Mutations in a minibinder against ribosomal protein uL10

The target is large ribosomal subunit protein uL10 from Hydrogenibacillus: MPAEKVETVRELVARFQESAACVLVEYRGLNVAQMTELRNKLKAAGVHFKVYKNTLLRRAAEEVGLQALAPYLEGPTAAAFSADPVAAAKVITEVQKSLEPLKIKAGVLEGKVLSAEETAALAKLPSREELIAKVVGGIQAPLYRIVGVLGSVVHTPLRNFMHGLKAVAEQKQA

The starting design is a 70-residue helical minibinder: SNEMIEIAEEMYDTLEELKKEMPDNDEIEFLADLVYMFLELNEDGADTESARKMFNELKARFEKLLESLQ

Folding the sequences together gives this model.
């Protein structure tokens, strides 16, 4: 395999491993202006967007245990990678309203392959930033109530996470 | 047509070289992706109005990019 293709597969492996989510789309039917709009909106949301050969996507997916992606990797493919679990799906679903040829092929969430429908459903979930903003915005609310309601069902890791968010919010307000 | 494909391949090769020289320039990388998109969509070489329109837009963007790098 040529050195250039080896480097691309290495990049893809790293992105699959480091990203919380990936959304695969078909770009057939989009013109240059439409691809630019899509990319700019994804970039504004912190989503990495790039066109890849399906053969390289398959190789990278195999290396990270995502072989279930293979049936979806037919036709022209672009991939959107995000550290936020829902950001790419939210932007792509919104953009689809005006860019009709844009189709979701599949997604990956925390190492699990999702169908096109499951991937589109991610757009309905709050983003990681929205969840953090809600916790930070409520720092004056008694945290013992939040932990108390969740703590009867939820284990120590959530309490530690919530405590960490409160500490960060107090630092920013100081 | 074969001529559009050949020119697009030359544009792609040039952009890949520029990526090596300017790896932090997102616009070089994205234009390379767009030219790759054109090549992928037009592998059969059919000379459609859609293909010509896409090619002309990419060529115009390529020329603007080169001017901006001087």

The site on the target combines a helix (V32, M35, T36, R39, K43), a strand (K50, V51) and nearby loops (Y27, R28, K53, P76), so its nonpolar surface is bordered by positive charges. The binder lays its second helix across the site, while its third helix meets target V32 and T36. All structures here are models, and each mutation's effect on binding is computed rather than measured. Every mutant is made from, and compared with, the current lead, which at first is the starting design.

Mutant 1. E27K reverses the charge of a second-helix glutamate that forms a salt bridge with target R39. Predicted affinity decreases. The lysine finds no stable partner, and although binder D26 now pairs with R39, the hydrogen bonds involving its backbone and that of target V51 are lost. A positive charge probably sits poorly so near the arginine.

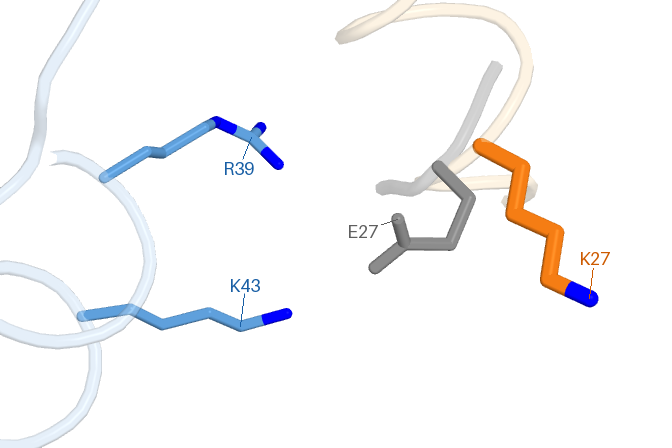
E27K beside target R39 and K43, with the old side chain in gray, the new one in orange and target residues in blue. In every panel, a dashed line is a polar contact in that particular model; the text follows the consensus of the predictions, so the two can differ.

Mutant 2. E29L replaces a second-helix glutamate that pairs with target K50 and lies near the like charge of target E11. The mutation is predicted to be very damaging. Leucine only grazes target R39. Binder D26 gains a salt bridge to R39, but those from binder E27 to R39 and binder D33 to K50 disappear. Attraction to K50 seems to outweigh any repulsion from E11.

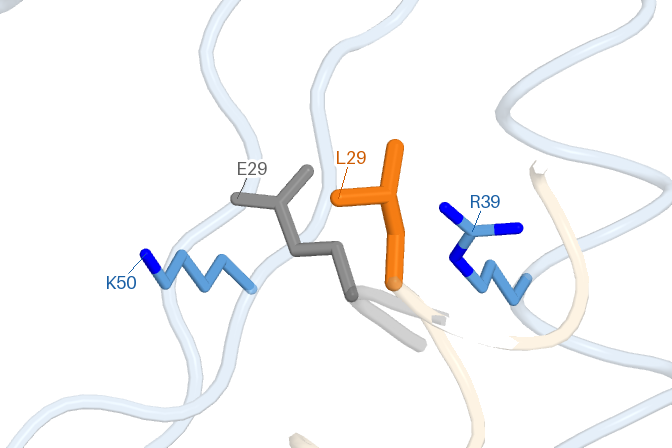
E29L with target R39 and K50.

Mutant 3. M37L puts a branched side chain in place of a second-helix methionine that rests against target Y27 and M35. Predicted affinity decreases sharply, and the model cannot place the binder reliably. Both residues are hydrophobic, so the fit may depend on methionine's slender, flexible shape.

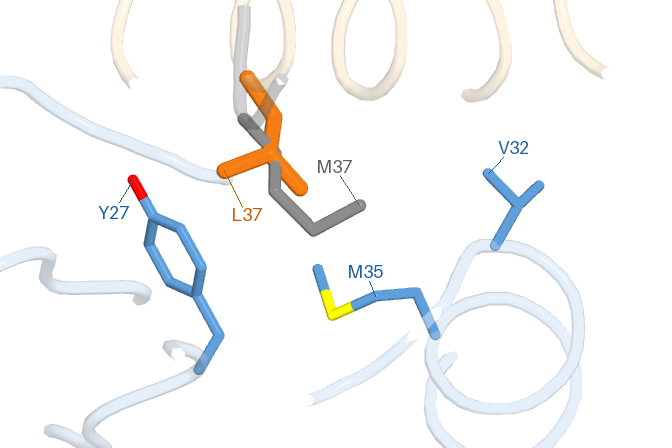
M37L with target Y27, V32 and M35.

Mutant 4. D33V alters a second-helix aspartate that lies against target K50 and V51, forming a salt bridge with the first and a hydrogen bond to the backbone of the second. A large decrease in predicted affinity follows, with no dependable binding pose. Valine's side chain can make neither polar interaction, which likely accounts for the loss.

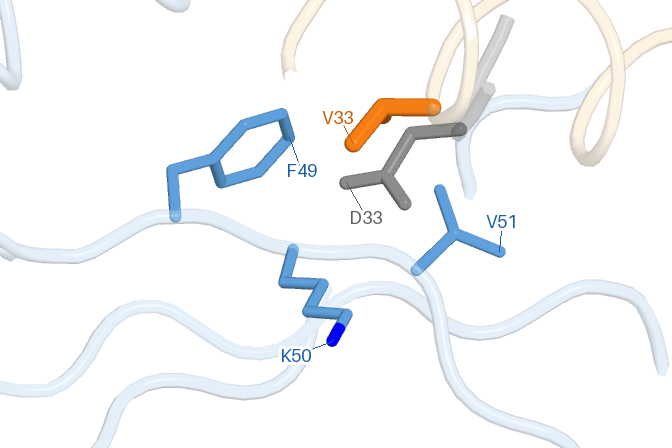
D33V with target F49, K50 and V51.

Mutant 5. M37W places a bulky aromatic ring where methionine contacts target Y27 and M35. This is predicted to be severely damaging. Tryptophan keeps both contacts and reaches target L30, N31 and V32, but binder D33 loses its salt bridge with target K50 and binder L41 comes away from Y27. The ring appears to gain its contacts at its neighbors' expense. Together with M37L, this suggests that shape matters more here than hydrophobicity alone.

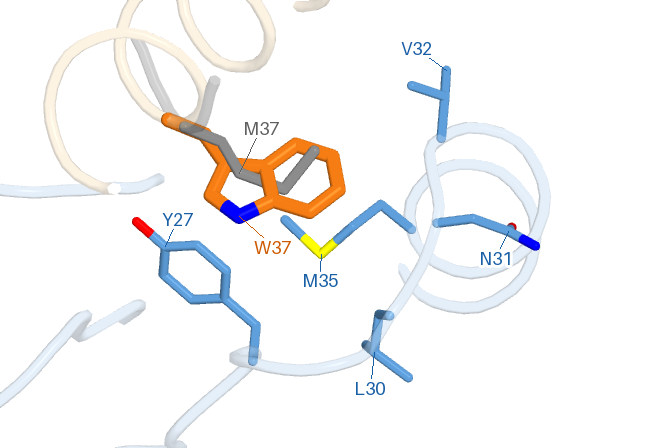
M37W with target Y27, L30, N31, V32 and M35.

Mutant 6. L41F enlarges a leucine late in the second helix that touches target Y27, R28 and P76. The mutation is predicted to be tolerated, with no clear gain, and is not carried forward. Phenylalanine meets the same residues, and binder F30 adds a contact with target M35. These loops seem to have room for either hydrophobic side chain.

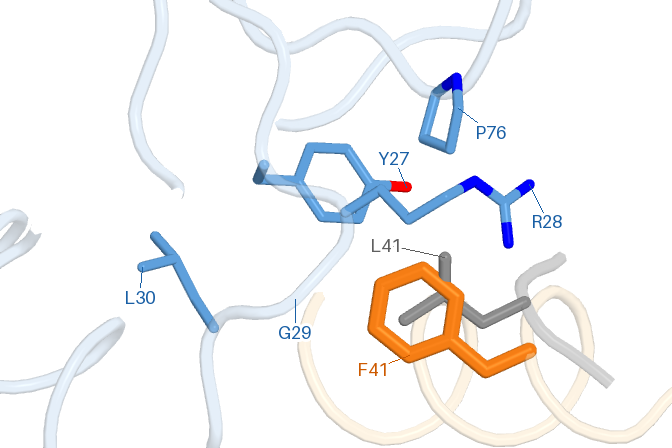
L41F with target Y27, R28, G29, L30 and P76.

Mutant 7. M54I changes a third-helix methionine that brushes target L30, N31 and V32. Predicted affinity decreases. Isoleucine retains only a faint contact with V32. Such light contacts explain little, though a shorter, beta-branched residue may fit less well within the binder's own helices.

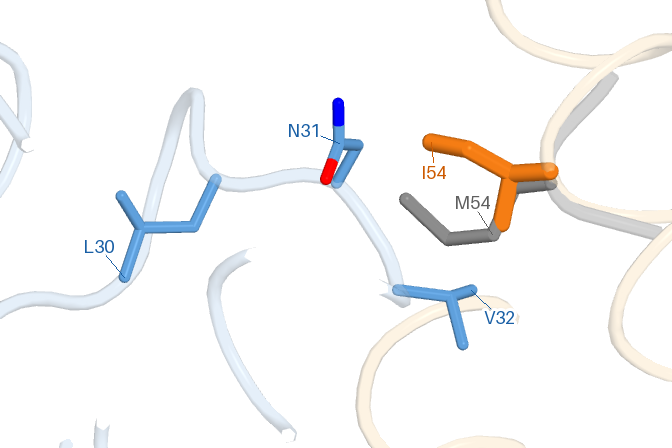
M54I with target L30, N31 and V32.

Mutant 8. R61Y replaces a third-helix arginine that lies along target V32 and hydrogen-bonds to target T36. The change is predicted to be damaging. Tyrosine makes no lasting contact with the target, probably because its rigid ring cannot follow the path that lets arginine serve both residues.

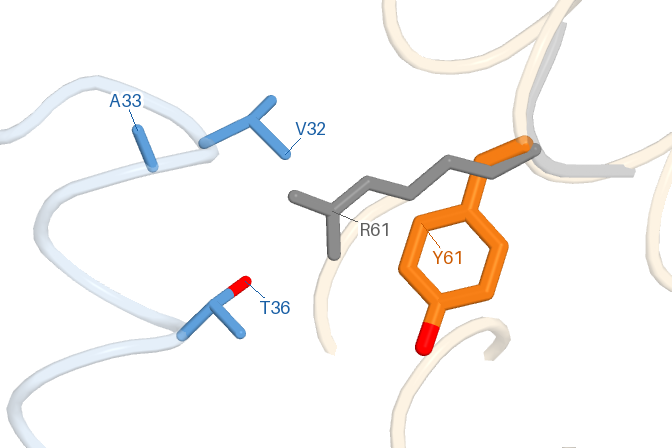
R61Y with target V32, A33 and T36.

Mutant 9. L34N swaps a second-helix leucine that sits against target M35 for a polar residue of similar size. Predicted affinity decreases greatly, and the binder's placement becomes uncertain. Burying an amide against methionine would cost hydrogen bonds to water with little in return, and asparagine is also a poorer helix former.

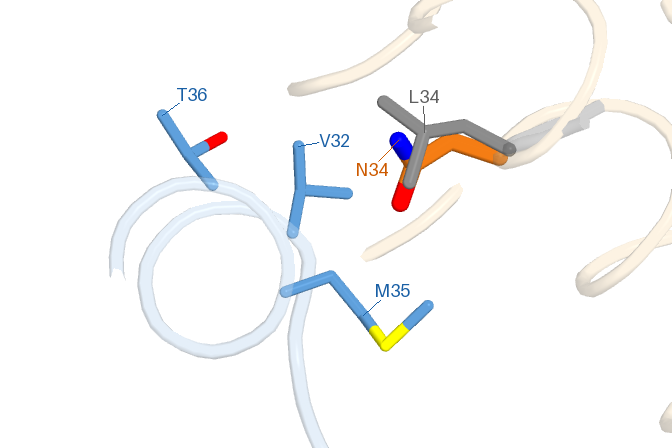
L34N with target V32, M35 and T36.

Mutant 10. E29S puts a small, neutral, polar residue in place of the glutamate paired with target K50. The predicted damage is large, and no convincing complex emerges. Serine and leucine differ in size and polarity but both lack the carboxylate, which points to negative charge as the useful feature.

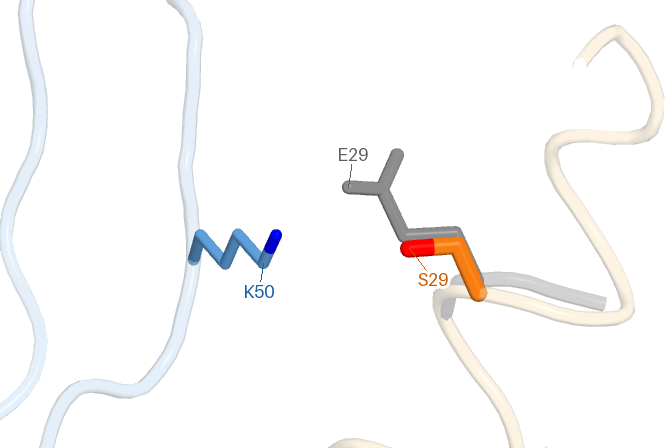
E29S with target K50.

Mutant 11. D33Y introduces an aromatic ring where aspartate bonds to target K50 and the V51 backbone. Predicted affinity decreases steeply, and the pose is unreliable. Tyrosine can hydrogen-bond, but it is uncharged and its hydroxyl lies much farther out. As with valine, the likely cause is the loss of a short acidic side chain beside the strand.

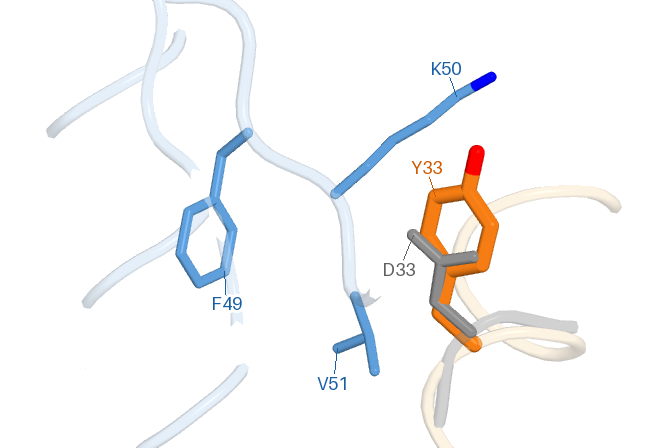
D33Y with target F49, K50 and V51.

Mutant 12. Y36L exchanges a second-helix tyrosine that leans on target V51 and K53 for a smaller aliphatic residue. The mutation is predicted to be advantageous, and this mutant becomes the current lead. Leucine touches the same two residues, so the contacts do not explain the gain. It may settle more easily against the strand, or help by favoring the helix.

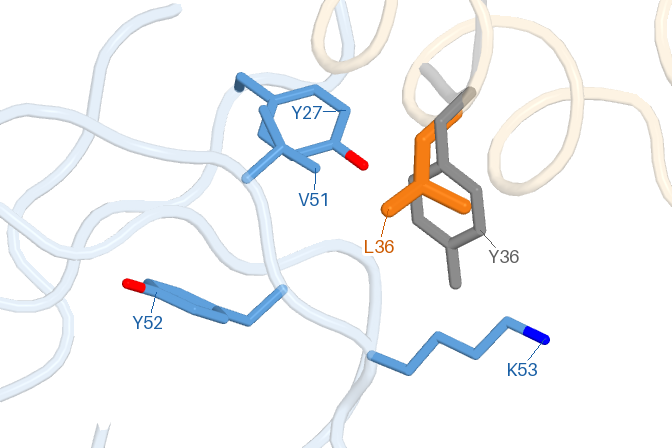
Y36L with target Y27, V51, Y52 and K53.

Mutant 13. L58H, made on the Y36L lead, replaces a third-helix leucine in contact with target V32. Predicted affinity decreases drastically, and the model settles on no trustworthy arrangement. A polar imidazole is probably a poor partner for valine, and may disturb the binder's own packing as well.

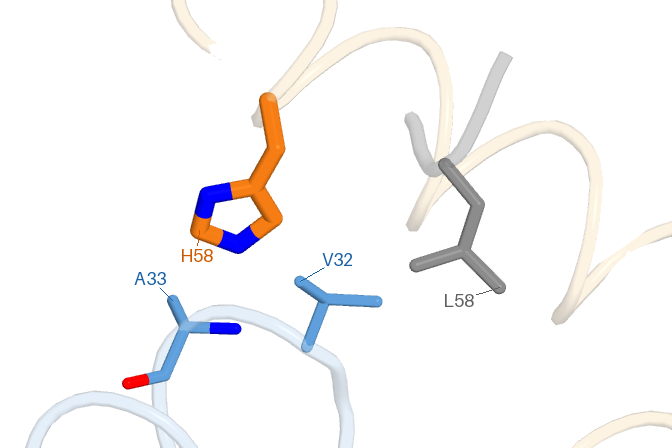
L58H with target V32 and A33, the mutant superimposed on the current lead's pose.

Mutant 14. D26W changes an aspartate near the start of the second helix that forms a salt bridge with target K43 and, through its backbone, a hydrogen bond with target R39. It is predicted to be highly damaging. Tryptophan merely skims target R39, N40 and K43, while binder E27 loses its salt bridge to R39 and binder D33 its hydrogen bond to target V51. This charged edge appears to suit a small acid better than a large ring.

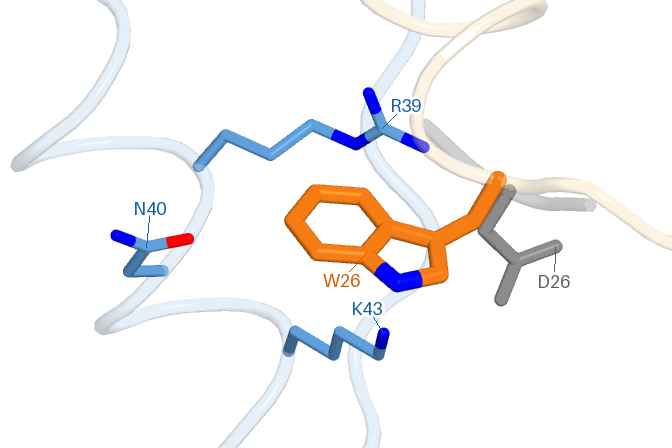
D26W with target R39, N40 and K43.

Mutant 15. K19H replaces a first-helix lysine that sits near the like charge of target K50. Predicted affinity is essentially unchanged, and the current lead stays. Histidine has no persistent target contact, so the repulsion it removes was probably weak.

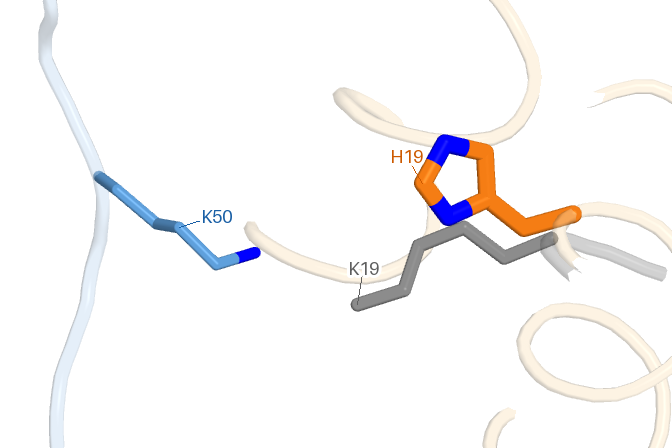
K19H with target K50.

Mutant 16. A46M lengthens an alanine in the loop between the second and third helices, which makes no regular contact with the target. Predicted affinity increases, and the mutant becomes the current lead. Methionine also stays clear of the target, but nearby binder D44 now forms a salt bridge with target R28 and rests on target P76. The effect seems indirect, perhaps a shift in the loop that brings D44 within reach.

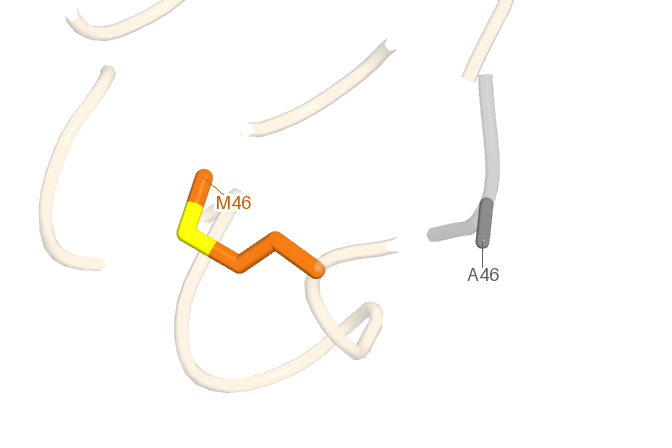
A46M with the previous lead superimposed on the new pose, and no target residue near enough to be drawn.

The best design overall carries Y36L and A46M: SNEMIEIAEEMYDTLEELKKEMPDNDEIEFLADLVLMFLELNEDGMDTESARKMFNELKARFEKLLESLQ

Its predicted affinity is far higher than that of the starting design, and its interface is modelled with confidence.

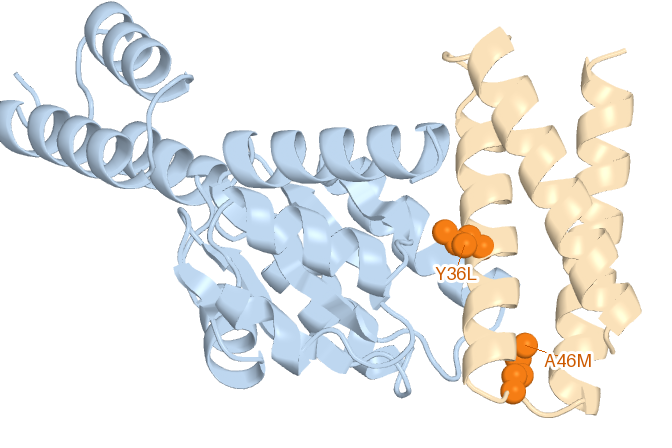
The final complex, with the target in pale blue, the binder in pale orange and the side chains that differ from the start as orange spheres.

The predictions favor a closely fitted hydrophobic center around target Y27, V32 and M35, supplied by binder L34, M37 and L58. Methionine is preferred at 37 over both leucine and tryptophan, and the polar replacements tried at 34 and 58 are best avoided. Binder F30 covers target T36 and R39 but was never varied. Leucine is favored over tyrosine at 36, against target V51 and K53, while 41 accepts leucine or phenylalanine. On the third helix, the models prefer to keep M54 and the long, hydrogen-bonding R61.

Around that center, the predictions favor acids facing the target's positive charges: binder D33 at K50, D26 at K43 and D44 at R28, the last appearing with methionine at 46. Binder E27 and E29 are also worth keeping, since replacing them lowers predicted affinity, although their salt bridges are not evident in the final model. Avoid neutralizing or reversing these acidic positions, or adding bulk that dislodges neighboring contacts.